A lone tryptophan sat on a strand beside an otherwise largely helical site on the target, phosphoribosyl-AMP cyclohydrolase from Bacillota.

Target sequence: MRAAVIDVQTLKFDEKGLIPAIVQDAETGKVLTLAYMNRQSLAISLEKGLTCFWSRSRQELWLKGKTSGNYQHIVELRADCDRDALLIRVRKEGPACHLGTDSCFDGAVFFVREER

Starting minibinder, 79 residues: SEEEEEEEEREELFKRGKEKLILLKKDGKEGREALEELKKEFPNYKDFIKVVITIVEEENLSEEEIDKMMETAFEIMNQ

Here is the predicted structure of the unmutated complex.
Amino acid sequence: MRAAVIDVQTLKFDEKGLIPAIVQDAETGKVLTLAYMNRQSLAISLEKGLTCFWSRSRQELWLKGKTSGNYQHIVELRADCDRDALLIRVRKEGPACHLGTDSCFDGAVFFVREER
Amino acid sequence: SEEEEEEEEREELFKRGKEKLILLKKDGKEGREALEELKKEFPNYKDFIKVVITIVEEENLSEEEIDKMMETAFEIMNQ
Repeated sequence: MRAAVIDVQTLKFDEKGLIPAIVQDAETGKVLTLAYMNRQSLAISLEKGLTCFWSRSRQELWLKGKTSGNYQHIVELRADCDRDALLIRVRKEGPACHLGTDSCFDGAVFFVREER
Repeated sequence: SEEEEEEEEREELFKRGKEKLILLKKDGKEGREALEELKKEFPNYKDFIKVVITIVEEENLSEEEIDKMMETAFEIMNQ
């Protein structure tokens, strides 16, 4: 039984029709970005096997890699325990961040615990 | 070539989906009922979702209408 994809009707989208998605590199375990999907972009993602997000700032669909070639191939899509967030493990082609970094979290650091 | 063959199959699937929807509307079937009939025609979930996505992209639907259609499609594909 292929349970995860079949069970998408149980996902909880917020009042704006969005669900947050954490994107993780399936090969390294690195967290690459936090993005949002609506039902349409999720359906596209499942059909193509590629991440397609909803851009909140541009109010439009965003198929990752369509322009840049930096596609993210979905290896696994999971929901958190409350079904209100996604974890998407991907094999990426190139940088995950539109700024050219491998991850969107490679930049600003606000706290690191010091080791003694 | 395989790429040309796959595109022809995709185009045929799309044409069948549109024709089915037109016939359903002509028979007075809309909303969930129309999607359930489409699911019978396209029982494979990837084909069904592809047809629904294509319909949504070609119709001039509001974001709210698209969301409700996709929510209903998700419910149906799991039946």

The binder met this site mainly through its third and fourth helices. All structures and binding changes were computed, not measured at the bench. Substitutions always refer to the binder.

## Round 1: Ile49Leu

Ile49, in helix 3, lay against target Ala43 and Glu47. The Ile49Leu variant showed improved predicted binding and became the current lead. Leucine touched target Leu46 and Glu47, while binder Glu63 left target Trp54. Branching farther from the backbone may have helped it reach the hydrophobic Leu46.

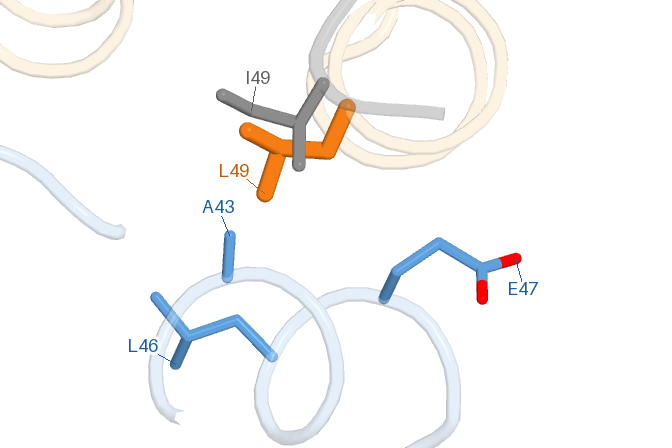
Ile49Leu, with the old side chain gray, the new one orange, and target Ala43, Leu46 and Glu47 blue. In every panel, a dashed line is a polar contact in that particular model; the description keeps to bonds found in a majority of the models.

## Round 2: Lys46Arg, Met70Phe

Lys46 in helix 3 grazed target Leu46 and Glu47; Met70 in helix 4 rested on target Arg39 and Gln40. The pair helped modelled binding and was carried forward. Arg46 hydrogen-bonded to the target's Glu47 backbone, Phe70 added target Ala43, and binder Asn78 gained a hydrogen bond to the target's Asp7 backbone. Either substitution could have supplied the gain.

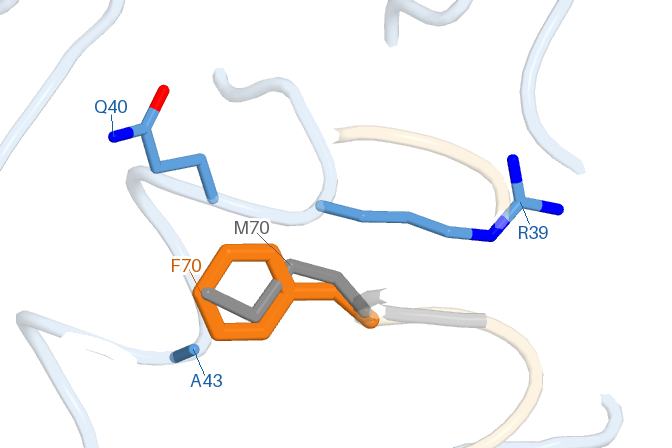
Met70Phe beside target Arg39, Gln40 and Ala43.

## Round 3: Glu63Met

Glu63, in helix 4, had no lasting target contact. With methionine, the predicted hold was neither tighter nor looser, and the current lead stayed. Met63 reached target Trp54, a contact apparently worth little alone.

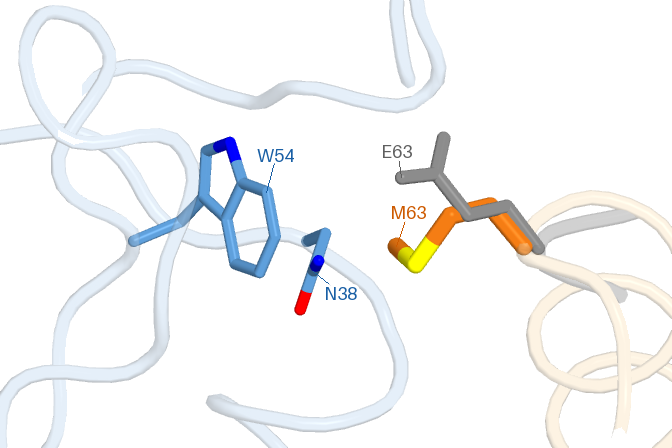
Glu63Met near target Asn38 and Trp54.

## Round 4: Phe70Trp, Phe74Gln

In helix 4, Phe70 covered target Arg39, Gln40 and Ala43, while Phe74 nestled among target Val8, Gln9, Arg39, Leu42 and Ala43. The variant showed greatly reduced predicted binding and was dropped. It could not be placed reliably on the target. Extra bulk at 70, polarity at 74, or both may have spoiled the fit.

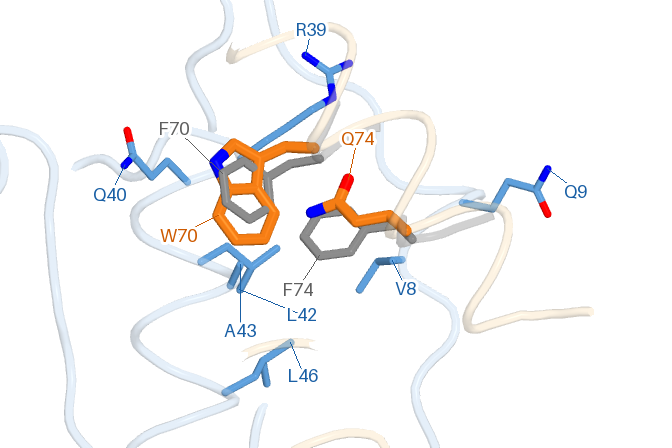
Phe70Trp and Phe74Gln with target Val8, Arg39, Leu42 and Ala43.

## Round 5: Phe70Thr, Glu71Gln, Glu75Asp, Met77Leu

Along helix 4, Phe70 covered target Arg39, Gln40 and Ala43, Glu71 salt-bridged target Arg39, Glu75 brushed target Gln9, and Met77 touched target Val5. The set badly hurt modelled binding and was discarded. Thr70 kept only Arg39, Gln71 hydrogen-bonded to it, and Asp75 and Leu77 merely grazed their partners. Binder Leu49 also lost contacts, so thinner hydrophobic packing was a plausible cause.

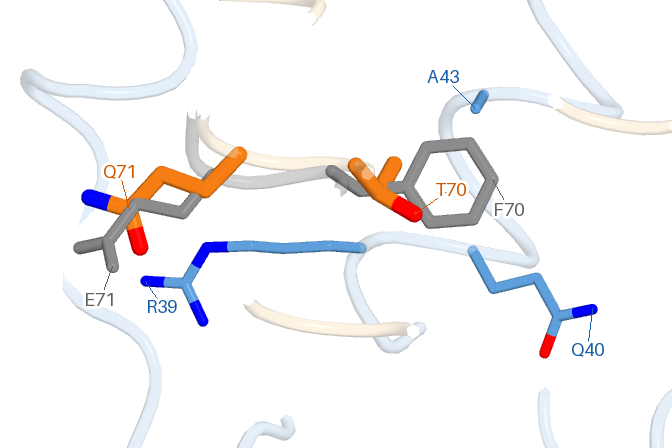
Phe70Thr and Glu71Gln against target Arg39, Gln40 and Ala43.

## Round 6: Met77Val

Met77 leaned on target Val5. With valine, the predicted hold was looser, so methionine stayed. Val77 still touched Val5, but binder Leu49 lost target Ala43 and Leu46, and binder Asn78 lost its bond to target Asp7. A short, beta-branched residue may have shifted how the helix sat.

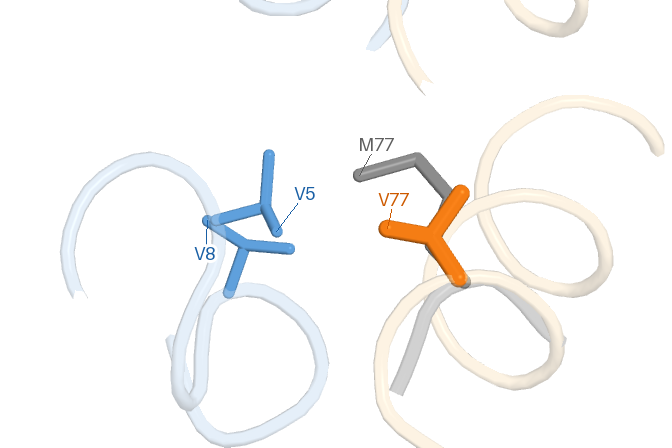
Met77Val beside target Val5 and Val8.

## Round 7: Glu71Ala

Glu71 formed a salt bridge with target Arg39. The Glu71Ala variant showed essentially unchanged predicted binding and was not adopted. Alanine still touched Arg39, while binder Met77 left target Val5. The bridge seemed dispensable, perhaps because binder Asp67 also paired with that arginine.

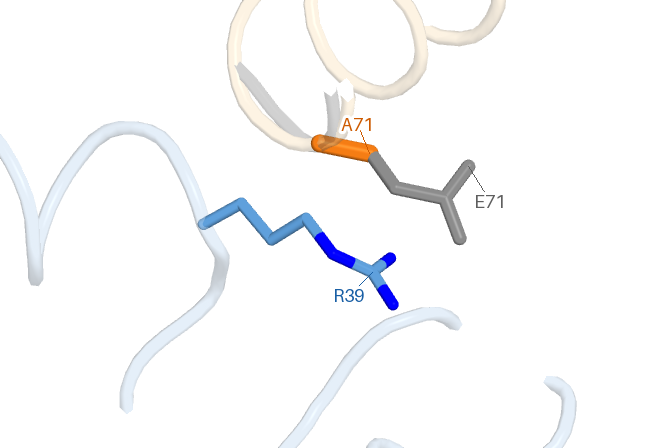
Glu71Ala next to target Arg39.

## Round 8: Phe74Val, Asn78Arg

Phe74 filled the patch around target Val8 and Leu42; Asn78, late in helix 4, touched target Ile6 and hydrogen-bonded to target Asp7 and Gln9. The pair severely hurt computed binding and was dropped. Val74 reached only target Ala43 and Leu46, while Arg78 kept the Asp7 bond and met Val8. Helix 3 lost contacts too. Removing the ring probably mattered, though it was not tested alone.

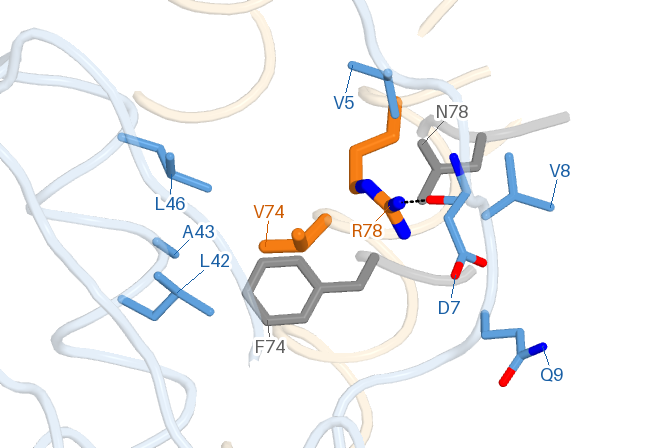
Phe74Val and Asn78Arg with target Asp7, Val8, Gln9, Leu42 and Ala43.

## Round 9: Tyr45Val

Tyr45, in helix 3, lay on target Val5 and Leu46. With valine, the modelled hold was about the same, and the current lead stood. Val45 made no persistent target contact, suggesting that the ring's packing contributed little.

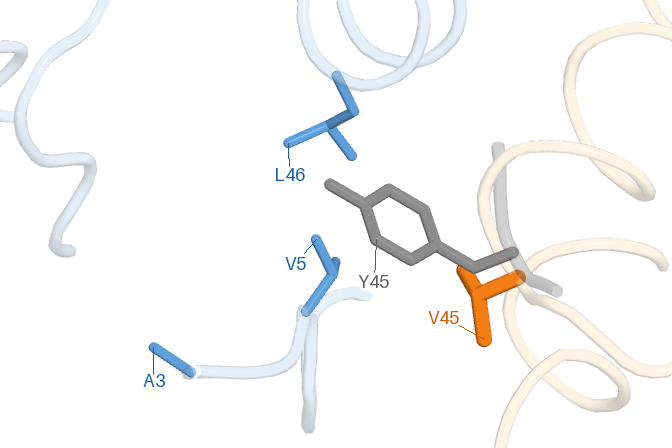
Tyr45Val near target Ala3, Val5 and Leu46.

## Round 10: Leu49His, Glu71Trp

Leu49 sat against target Ala43, Leu46 and Glu47, and Glu71 paired with target Arg39. The variant showed sharply reduced predicted binding and was set aside. No trustworthy bound arrangement emerged. Burying a polar histidine or crowding Arg39 with tryptophan could each have been responsible.

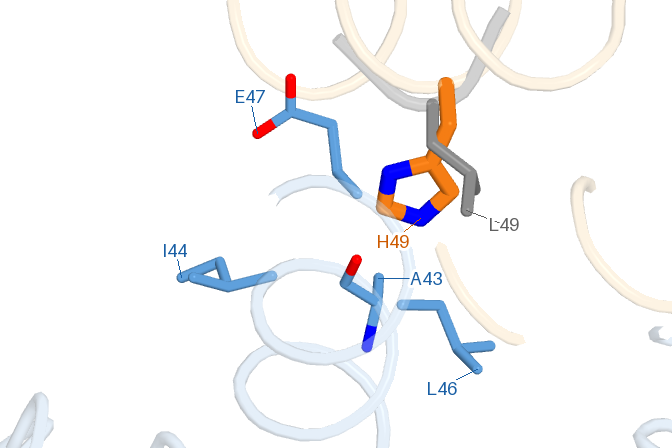
Leu49His, laid onto the earlier design's pose, with target Ala43, Ile44, Leu46 and Glu47.

## Round 11: Arg46Pro, Lys50Tyr

In helix 3, Arg46 bonded to the backbone of target Glu47, and Lys50 lay against the same residue. The substitutions hurt modelled binding greatly and were not kept. The binder's placement became uncertain. Proline cannot donate that hydrogen bond and may have distorted the helix, although tyrosine's share was unknown.

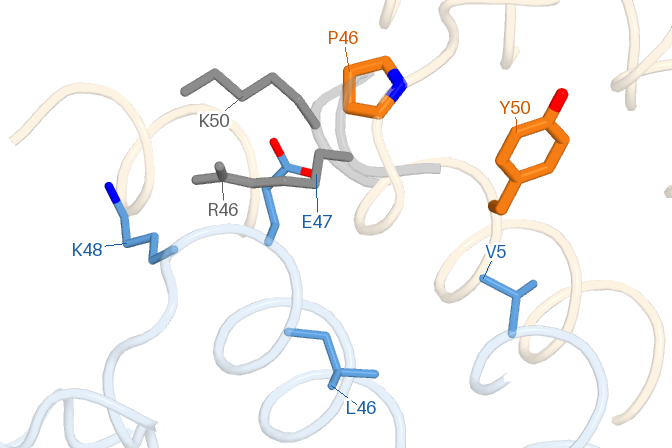
Arg46Pro and Lys50Tyr with target Val5, Leu46, Glu47 and Lys48.

## Round 12: Ile53Val, Val56Ala, Glu71Gln, Asn78Glu

In helix 3, Ile53 touched target Ala43, Ile44 and Glu47, and Val56 skimmed target Gln40. Glu71 paired with target Arg39, and Asn78 bonded to target Asp7 and Gln9. The predicted hold was looser, and the set was dropped. Val53 lost Glu47, Gln71 lost the salt bridge, and Glu78 traded hydrogen bonds for a negative charge near Asp7. Repulsion there may have contributed.

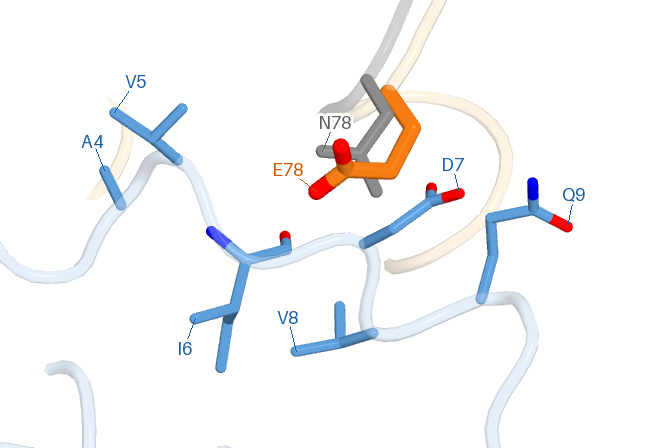
Asn78Glu beside target Ile6, Asp7, Val8 and Gln9.

## Round 13: Tyr45Asn, Phe70Ser, Glu71Asp, Glu75Lys

Tyr45 touched target Val5 and Leu46, Phe70 and Glu71 both met target Arg39, and Glu75 brushed target Gln9. The variant showed far weaker predicted binding and was discarded. Without a dependable complex, contacts could not explain this, though replacing aromatic rings with small polar groups was a likely cost.

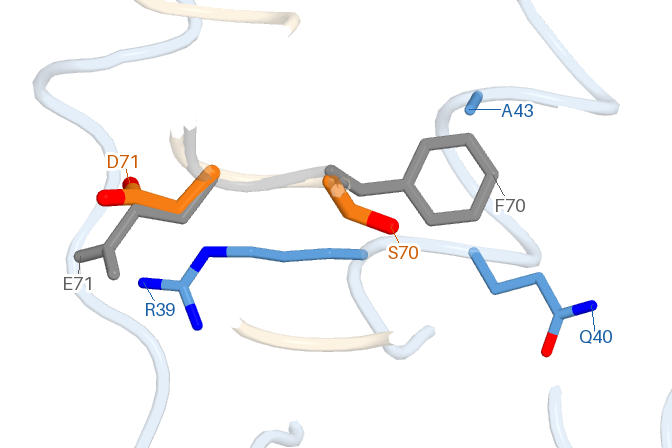
Phe70Ser and Glu71Asp, laid onto the earlier design's pose, with target Arg39, Gln40 and Ala43.

## Round 14: Lys50Ala, Glu63Met, Glu71Ala, Asn78Ala

Lys50 touched target Glu47, Glu63 had no steady partner, Glu71 bridged to target Arg39, and Asn78 bonded to target Asp7 and Gln9. The set helped computed binding, and this variant became the current lead. The alanines rested on Glu47, Arg39 and Gln9 respectively, Met63 met target Trp54, and binder Arg10 regained a salt bridge with Glu47. Glu63Met and Glu71Ala had each been neutral alone, pointing to the other substitutions or the combination. Alanine's preference for helices may have helped.

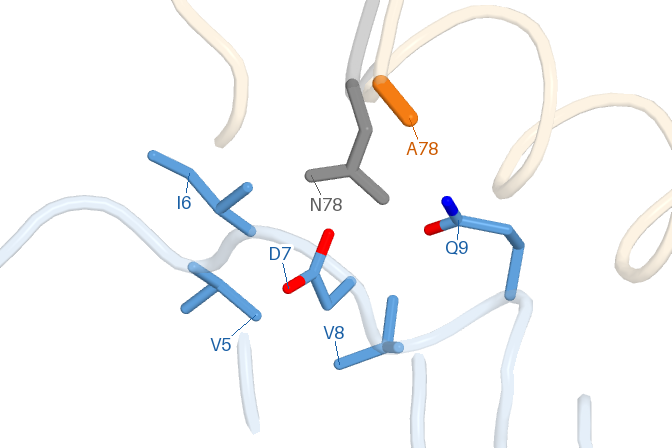
Asn78Ala beside target Ile6, Asp7, Val8 and Gln9.

## Round 15: Phe42Tyr, Asp67Glu, Phe70Met, Phe74Met

Phe42, in a binder loop, had no stable target contact. Asp67 salt-bridged target Arg39, and Phe70 and Phe74 covered the surface around target Ala43. The modelled hold was much looser, so the current lead stayed. Glu67 kept the bridge, but Met70 lost Ala43 and Met74 lost target Gln9. Flexible chains perhaps filled this surface less well than rings.

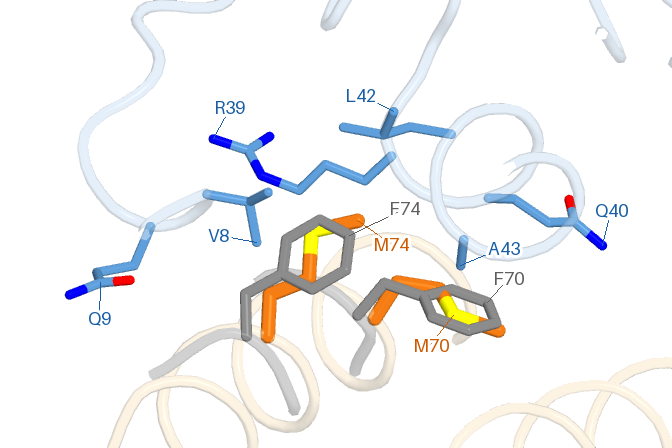
Phe70Met and Phe74Met with target Val8, Gln9, Arg39, Gln40, Leu42 and Ala43.

## Round 16: Ile53Tyr, Glu75Gln

Ile53 lay on target Ile44 and Glu47, while Glu75 grazed target Gln9. The variant showed greatly reduced predicted binding and was dropped. Tyr53 kept those partners and added a hydrogen bond to Glu47, Gln75 stayed peripheral, and binder Tyr45 lost target Val5. The contacts did not explain so large a fall; tyrosine may have been too bulky.

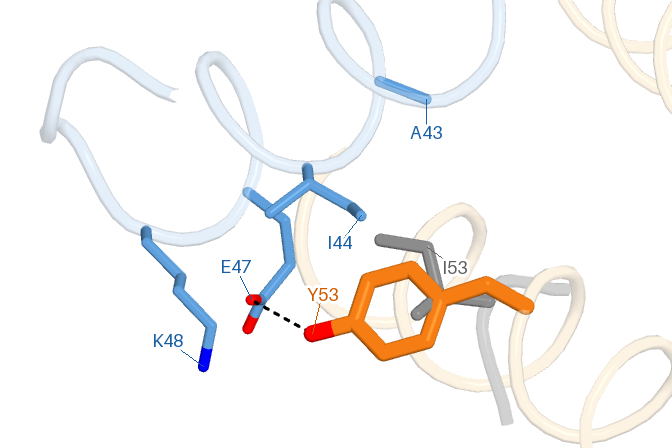
Ile53Tyr against target Ala43, Ile44, Glu47 and Lys48.

## Round 17: Tyr45Met, Ala50Lys

Tyr45 rested on target Val5 and Leu46, and Ala50 on target Glu47. The pair hurt modelled binding and was not kept. Met45 only skimmed Leu46, Lys50 still touched Glu47, and binder Leu49 lost target Ala43. Since valine had been tolerated at 45 in an earlier lead, the returning lysine was a plausible but unproven cause.

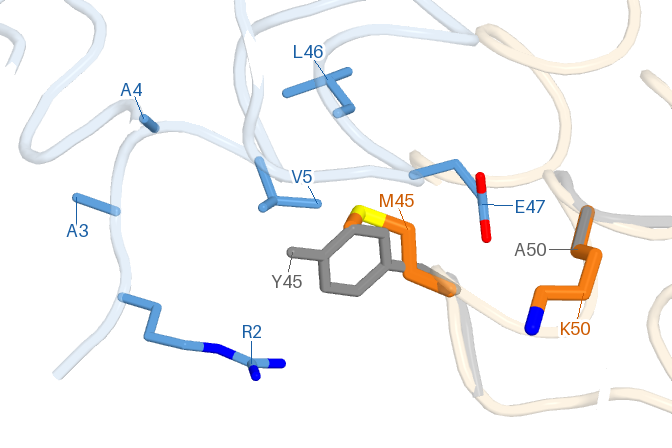
Tyr45Met and Ala50Lys with target Val5, Leu46 and Glu47.

## The overall best design

The round 14 design was best, with far better predicted binding than the start. It carried Lys46Arg, Ile49Leu, Lys50Ala, Glu63Met, Met70Phe, Glu71Ala and Asn78Ala.

Final sequence: SEEEEEEEEREELFKRGKEKLILLKKDGKEGREALEELKKEFPNYRDFLAVVITIVEEENLSMEEIDKMFATAFEIMAQ

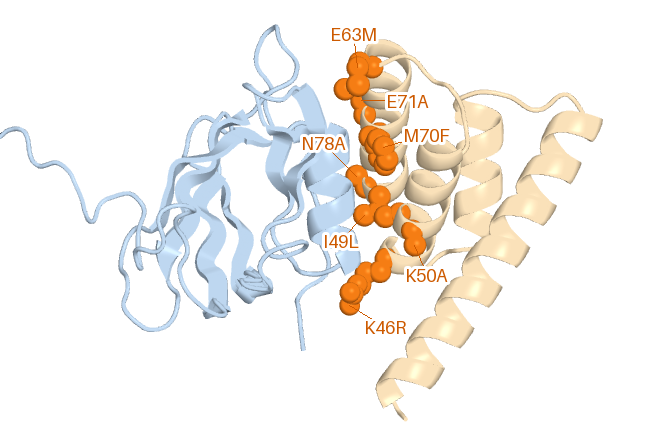
The final complex, with the target pale blue, the binder pale orange, and side chains that differ from the start as orange spheres.

The predictions favored a hydrophobic centre: binder Phe70 and Phe74 over target Val8, Arg39, Leu42 and Ala43, with Leu49 against target Leu46 and Ile53 against target Ile44. At the rim, binder Asp67 complemented target Arg39, while binder Arg10 and Arg46 engaged target Glu47. Alanines suited binder positions 50 and 78 in combination, and positions 45, 63 and 71 each tolerated a lone substitution.

Single substitutions favored leucine over isoleucine at 49 and methionine over valine at 77. Grouped substitutions argued, less directly, against replacing either central phenylalanine, or introducing proline at 46, histidine at 49, tyrosine at 53 or a negative charge beside target Asp7.